# Fitting an antibody to a charged surface on a DUF2442 protein

How does an antibody grip a surface where acids and bases sit side by side? On this DUF2442 domain-containing protein from Eubacteriales, glutamates, arginines and a lysine surround threonine-bearing loops and a few hydrophobic side chains. A binder must accommodate both charges while replacing the hydrogen bonds that water supplies.

Target: MPKITGLKPVEEYRIEIGFNNGNTIILDLKDKVQTTRFRELMDTNFFQQIKTDGNRIYWGEMTEISVTEIFELAQREIEDYF

Starting antibody Fv: VH: EVQLVESGGGLVQPGKSLKLSCEASGFTDGPSPMHWVRQAPGRGLESVAYISADSSEIKYADAVKGRFTVSRDNAKNLLFLQMNILKSEDTAMYYCARHGSRSAYWGQGTMVTVSS VL: DIQMTQSPSSLPASLGDRVTINCQASQDIDRELNWYQQKPGKAPKLLIYYTSYLADGVPSRFSGSGSGRDSSFTISSLESEDIGSYYCQQGYSVLITFGPGTKLEIK

All structures and binding effects here are computed predictions, not measurements. Numbering is sequential along each chain, and each step mutates the working design, the best so far.

## Step 1: heavy-chain H99L and S103P

In CDR-H3, His99 rests against target Thr36, and Ser103 grazes target Met62. Are these mutations a gain or a loss for binding?

Prediction: Seemingly a large loss. Leu99 leaves Thr36, and heavy-chain Ser101 loses its hold on target Arg37, Phe38 and Thr63. Proline's rigidity or leucine's shape may distort the loop.

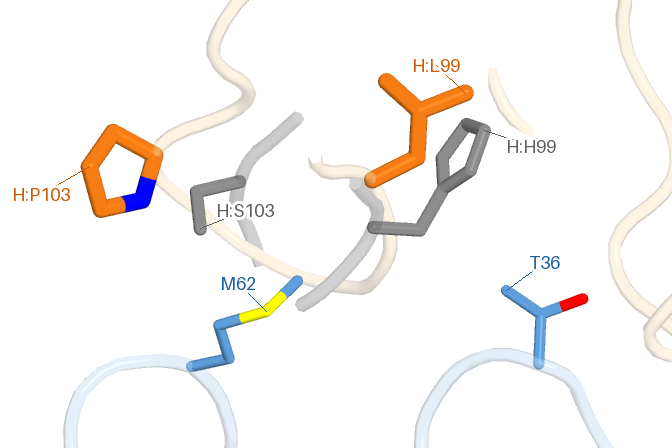
Heavy-chain H99L and S103P near target Thr36 and Met62, with old side chains gray, new ones orange and target residues blue. Only one of the repeated predictions is pictured each time, with dashes for its possible hydrogen bonds; the text follows the consensus of the predictions, so the two can differ.

## Step 2: heavy-chain T28K and R102S

Thr28 in CDR-H1 hydrogen-bonds to target Glu61, and Arg102 in CDR-H3 forms a salt bridge with target Glu64. How does this variant compare?

Prediction: It binds more tightly and becomes the working design. Lys28 keeps the backbone bond to Glu61, and Ser102 hydrogen-bonds to Glu64. Lysine may suit the acidic neighborhood, or serine may fit more easily than arginine.

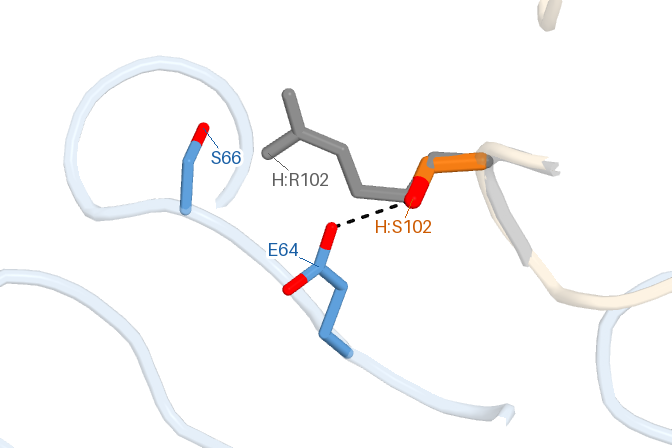
Heavy-chain R102S with target Glu64 and Ser66.

## Step 3: heavy-chain S102Y and Y105V, light-chain E32T

Heavy-chain Ser102 bonds to target Glu64, and Tyr105 lies against target Met62. Light-chain Glu32, in CDR-L1, pairs with target Lys32. Would we regret ordering this one?

Prediction: Probably; binding gets much worse. No reliable complex emerges, so we cannot tell whether added bulk, a missing ring or the lost charge is responsible.

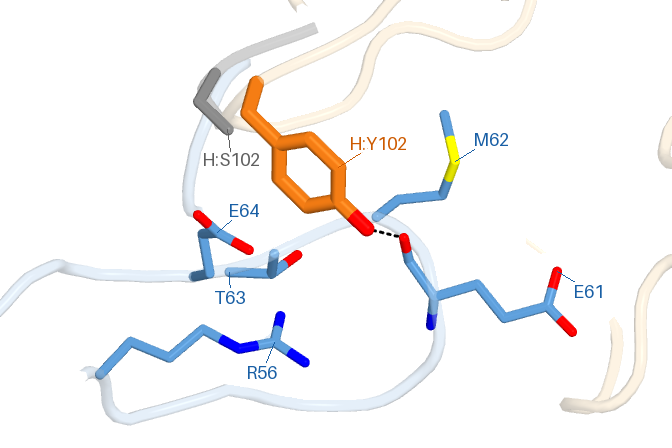
Heavy-chain S102Y with target Glu61, Met62, Thr63 and Glu64.

## Step 4: heavy-chain S101Y, light-chain Y92N

Heavy-chain Ser101 nestles among target Arg37, Phe38 and Thr63, bonding backbone to backbone with Met62. Light-chain Tyr92, in CDR-L3, only brushes target Gln34 and Thr35. Does the variant bind more strongly?

Prediction: No, it appears far weaker, and its placement is uncertain. A tyrosine ring probably cannot fit serine's niche, although Y92N may contribute.

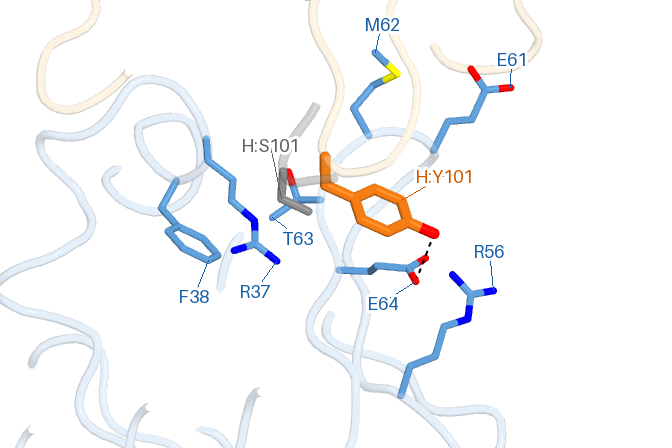
Heavy-chain S101Y with target Arg37, Phe38, Met62 and Thr63.

## Step 5: heavy-chain D29L, light-chain E32Y

Heavy-chain Asp29 hydrogen-bonds with target Glu61 despite their like charges, while light-chain Glu32 pairs with target Lys32. Does replacing both acids reduce affinity?

Prediction: Yes, affinity seems to fall sharply. Leu29 disengages, and heavy-chain Lys28 loses Glu61. Light-chain Tyr32 touches target Thr35 and Arg37, but Lys32 also loses its bonds to light-chain Asp30 and Tyr50. Packing apparently cannot replace these polar networks.

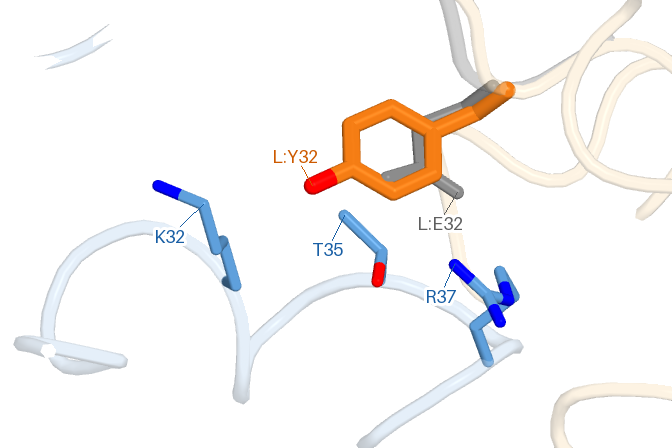
Light-chain E32Y with target Lys32, Thr35 and Arg37.

## Step 6: heavy-chain D29E, light-chain T51A

Heavy-chain Asp29 sits against target Gly60 and Glu61. Light-chain Thr51, in CDR-L2, makes no lasting contact. Is the variant a weaker or stronger partner?

Prediction: Apparently neither, so the working design stands. Glu29 keeps the packing and backbone bond, and Ala51 stays clear of the target. Either acid seems acceptable at heavy-chain position 29.

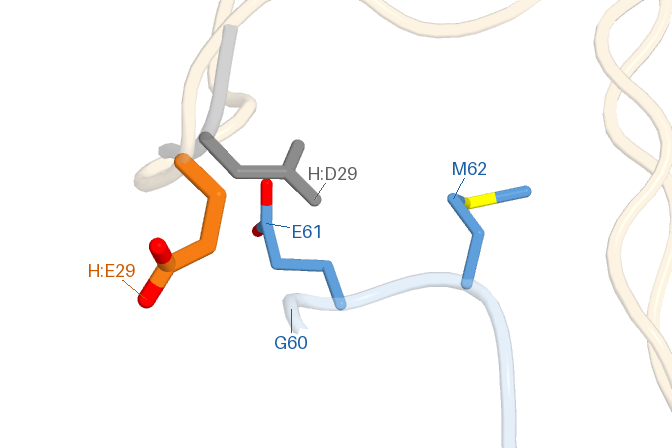
Heavy-chain D29E with target Gly60, Glu61 and Met62.

## Step 7: heavy-chain G100D and S102L, light-chain Y53F

Heavy-chain Gly100 skims target Arg37 and Met62, and Ser102 bonds to target Glu64. Light-chain Tyr53 hydrogen-bonds to target Glu72. Gain or loss?

Prediction: Seemingly a heavy loss. Leu102 and Phe53 still touch the target but lack the hydroxyls that bonded to its glutamates. Asp100 presses on Met62, and heavy-chain Ser101 leaves target Phe38. Lost bonds and loop crowding could both matter.

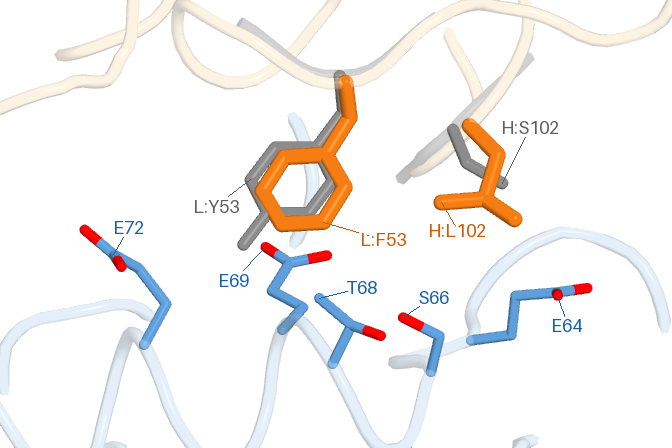
Light-chain Y53F and heavy-chain S102L with target Glu64, Glu69 and Glu72.

## Step 8: light-chain R31P, Y50F and Y53W

Arg31 forms a salt bridge and Tyr53 a hydrogen bond with target Glu72, while Tyr50 bonds to target Lys32. How does this variant compare?

Prediction: It binds far more weakly. The new side chains lie against the target without making those bonds, and light-chain Asp30 and Glu32 both release Lys32. These charged helices probably need polar partners.

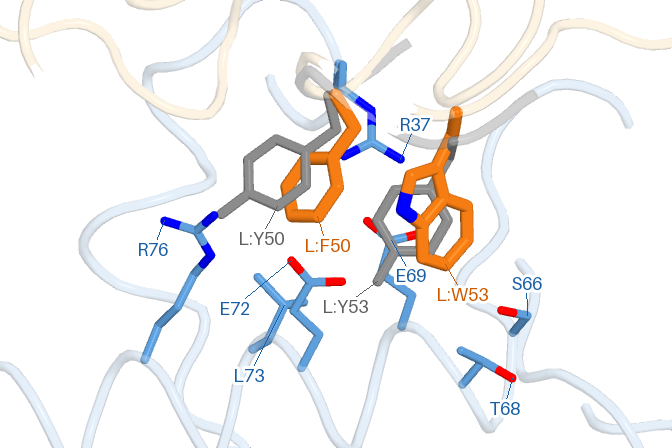
Light-chain Y50F and Y53W with target Arg37, Glu69, Glu72 and Leu73.

## Step 9: heavy-chain Y50V and G100A, light-chain Y49W

Heavy-chain Tyr50, in CDR-H2, grazes target Arg39, and Gly100 lies near target Met62. Light-chain Tyr49, a framework residue, leans on target Arg37. Would we regret this order?

Prediction: Probably; binding gets much worse. Val50 loses contact, Trp49 stays on Arg37 and Ala100 meets Met62, but heavy-chain Ser101 slips from target Arg37, Phe38 and Thr63. Extra bulk at either Ala100 or Trp49 may displace it.

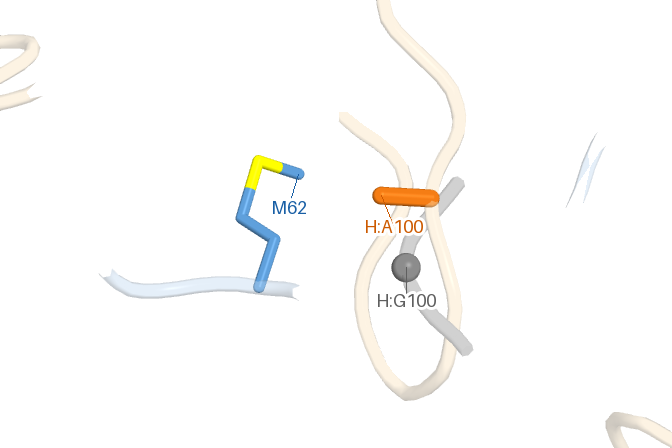
Heavy-chain G100A with target Met62.

## Step 10: heavy-chain S103R, light-chain S93E

Heavy-chain Ser103 just reaches target Met62, and light-chain Ser93 bonds through its backbone to target Thr36. Does the variant bind more strongly?

Prediction: No, it appears comparable, and we keep the working design. Glu93 preserves the backbone bond, and Arg103 gains a salt bridge with target Glu64. That pairing may only repay the cost of shedding water.

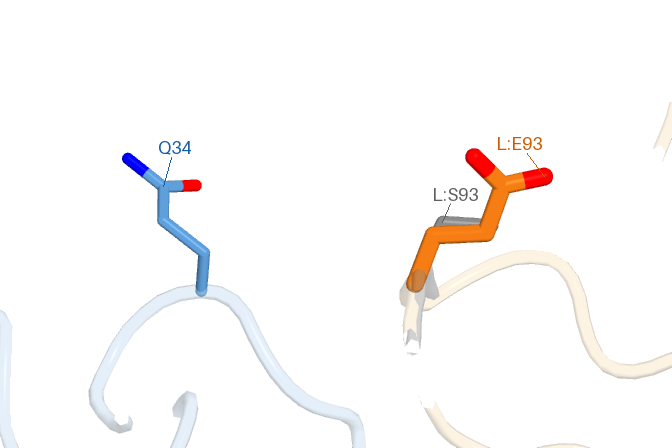
Light-chain S93E with target Gln34.

## Step 11: light-chain E32Y, Y49F and Y53A

Glu32 pairs with target Lys32, Tyr49 touches target Arg37, and Tyr53 bonds to target Glu72. Do these mutations reduce affinity?

Prediction: Yes, affinity seems to drop steeply, with no dependable binding arrangement. Removing polar partners for Lys32 and Glu72 is a plausible cause, though no single mutation is isolated.

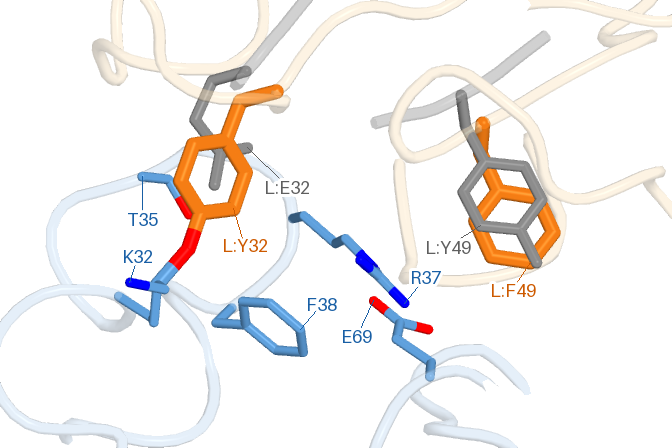
Light-chain E32Y and Y49F with target Lys32, Thr35 and Arg37.

## Step 12: heavy-chain H99V, light-chain Y92K

Heavy-chain His99 rests on target Thr36, and light-chain Tyr92 brushes target Gln34 and Thr35. Weaker or stronger partner?

Prediction: Stronger, it appears, and both mutations carry forward. Val99 keeps Thr36, Lys92 stays peripheral, and light-chain Asp30 gains a salt bridge with target Arg76. Compact valine may suit a spot that leucine, paired with S103P, abandons.

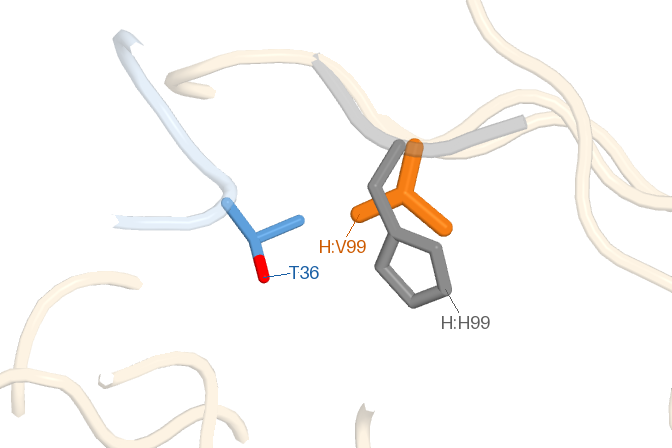
Heavy-chain H99V with target Thr36.

## Step 13: heavy-chain S32G and P33A, light-chain S93E

In CDR-H1, Ser32 grazes target Glu40 and Pro33 sits against it. Light-chain Ser93 bonds to target Thr36. Gain or loss?

Prediction: Seemingly a gain, and this becomes the working design. Ala33 makes a backbone hydrogen bond to Glu40, plausibly using the amide hydrogen that proline lacks. Heavy-chain Arg98 now pairs with Glu40, and Phe27 reaches target Met62. Glu93 keeps its backbone bond, as in step 10, so the reshaped heavy-chain loop is the likelier cause.

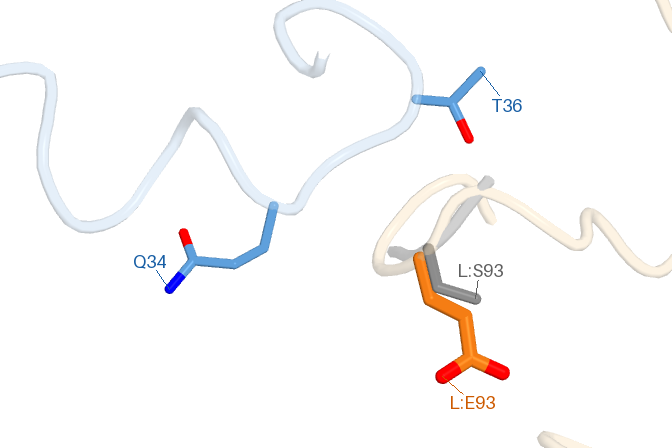
Light-chain S93E with target Gln34 and Thr36.

## Step 14: heavy-chain G100A and S103K

Gly100 and Ser103 both lie lightly against target Met62. How does this variant compare?

Prediction: It binds much more weakly. Lys103 makes little contact, Ala100 presses on Met62, and heavy-chain Ser101 loses its Arg37 bond and Phe38 contact on the target. Every variant replacing Gly100 loses that Phe38 contact, suggesting the loop needs glycine's size or flexibility.

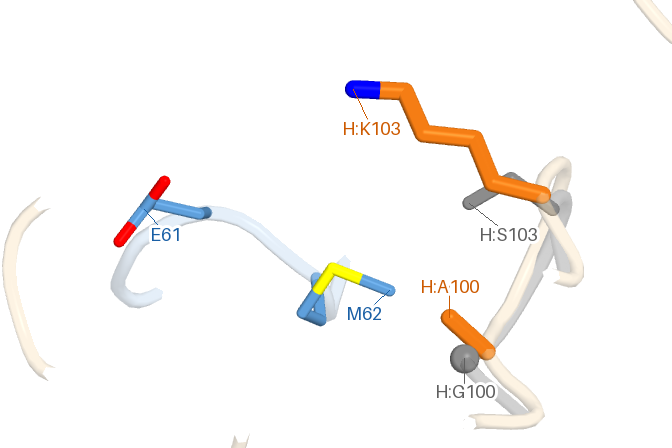
Heavy-chain G100A and S103K with target Glu61 and Met62.

## Step 15: light-chain Y49W and V94M

Tyr49 leans on target Arg37, and Val94, in CDR-L3, on target Arg39. Would we regret ordering the larger residues?

Prediction: Probably; binding gets far worse. Trp49 hardly reaches Arg37. Met94 stays on Arg39, but heavy-chain Glu57 loses its salt bridge there, and heavy-chain Ser101 again loosens from target Arg37 and Phe38. The bulk may push neighboring contacts apart.

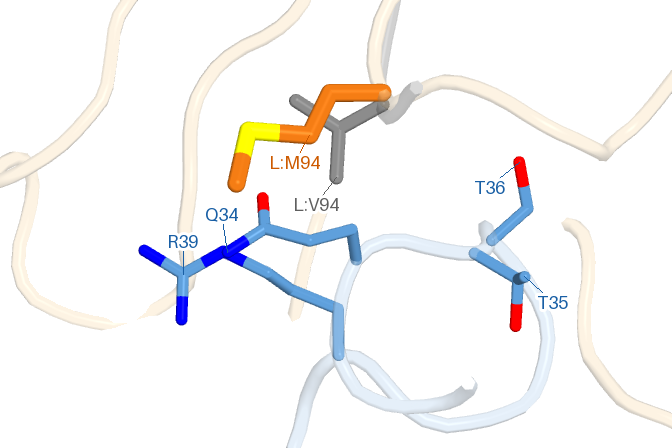
Light-chain V94M with target Thr35, Thr36 and Arg39.

## Step 16: heavy-chain S103R, light-chain K92Y

Heavy-chain Ser103 skims target Met62, and light-chain Lys92 skims target Gln34 and Thr35. Does the variant bind more strongly?

Prediction: No, it appears comparable, and the working design stays. Arg103 again pairs with target Glu64 without evident benefit. Restoring Tyr92 changes little, hinting that H99V matters more in step 12.

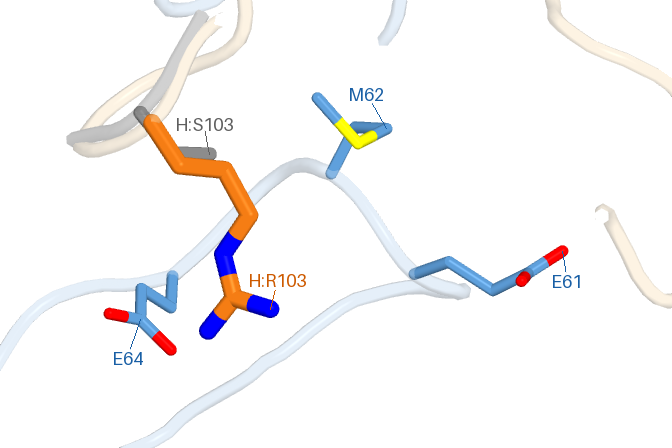
Heavy-chain S103R with target Glu61, Met62 and Glu64.

## Step 17: heavy-chain D29L and R98K

Asp29 makes a backbone bond to target Glu61. Arg98 pairs with target Glu40 and touches Met62. Do these mutations reduce affinity?

Prediction: Yes, affinity seems to decrease. Lys98 keeps Met62 but loses the salt bridge, perhaps for lack of reach. Leu29 disengages, as in step 5, and heavy-chain Phe27 and Lys28 lose target contacts too. Either mutation could be responsible.

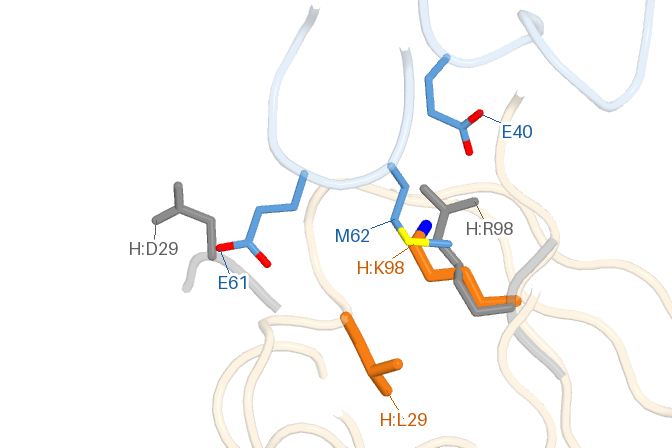
Heavy-chain R98K and D29L with target Glu40, Glu61 and Met62.

## Step 18: heavy-chain D29E and S101A

Asp29 bonds to target Glu61. Ser101 fills its niche by target Phe38 and hydrogen-bonds to the backbone of target Glu64. Weaker or stronger partner?

Prediction: Apparently neither, so we keep the working design. Glu29 retains its bond. Ala101 loses the Glu64 bond but preserves the packing and its own backbone bonds, suggesting that small size matters more than the hydroxyl.

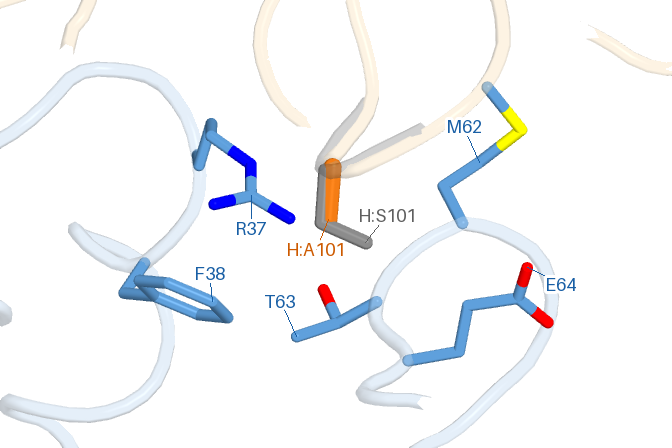
Heavy-chain S101A with target Arg37, Phe38, Met62, Thr63 and Glu64.

## What this target wants

The best design comes from step 13. It carries heavy-chain T28K, S32G, P33A, H99V and R102S, plus light-chain Y92K and S93E. Its interface is modelled confidently, and it is predicted to bind far better than the start.

Final design: VH: EVQLVESGGGLVQPGKSLKLSCEASGFKDGPGAMHWVRQAPGRGLESVAYISADSSEIKYADAVKGRFTVSRDNAKNLLFLQMNILKSEDTAMYYCARVGSSSAYWGQGTMVTVSS VL: DIQMTQSPSSLPASLGDRVTINCQASQDIDRELNWYQQKPGKAPKLLIYYTSYLADGVPSRFSGSGSGRDSSFTISSLESEDIGSYYCQQGKEVLITFGPGTKLEIK

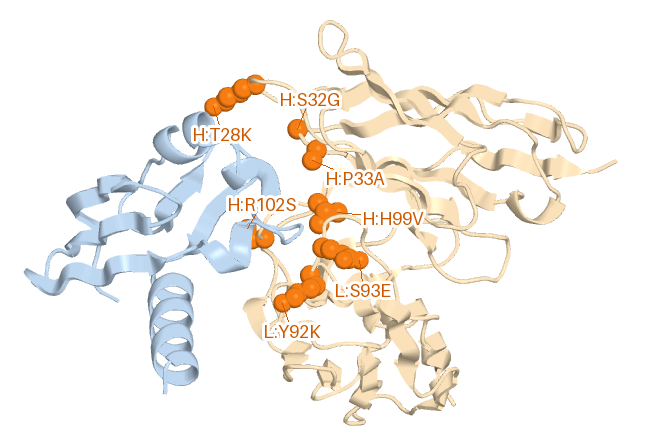
The final complex, with target pale blue, binder pale orange and side chains that differ from the start as orange spheres.

The predictions favor a compact CDR-H3: valine at heavy-chain 99 against target Thr36, glycine at 100, serine or alanine at 101 beside target Arg37 and Phe38, and serine at 102 for target Glu64. Elsewhere in the heavy chain, they favor an acid at 29 near target Glu61, a free backbone amide at 33 and arginine at 98 for target Glu40, and Glu57 opposite target Arg39.

On the light chain, they favor Asp30, Glu32 and Tyr50 around target Lys32, Tyr49 on target Arg37, and Tyr53 bonded to target Glu72, with the CDR-L3 backbone holding target Thr36.

Because mutations come in groups, these individual preferences remain inferences. The predictions argue against crowding heavy-chain positions 100 to 102, putting tryptophan at light-chain 49, or trading polar partners for hydrophobic bulk. They also give no reason to assume that an extra salt bridge will help.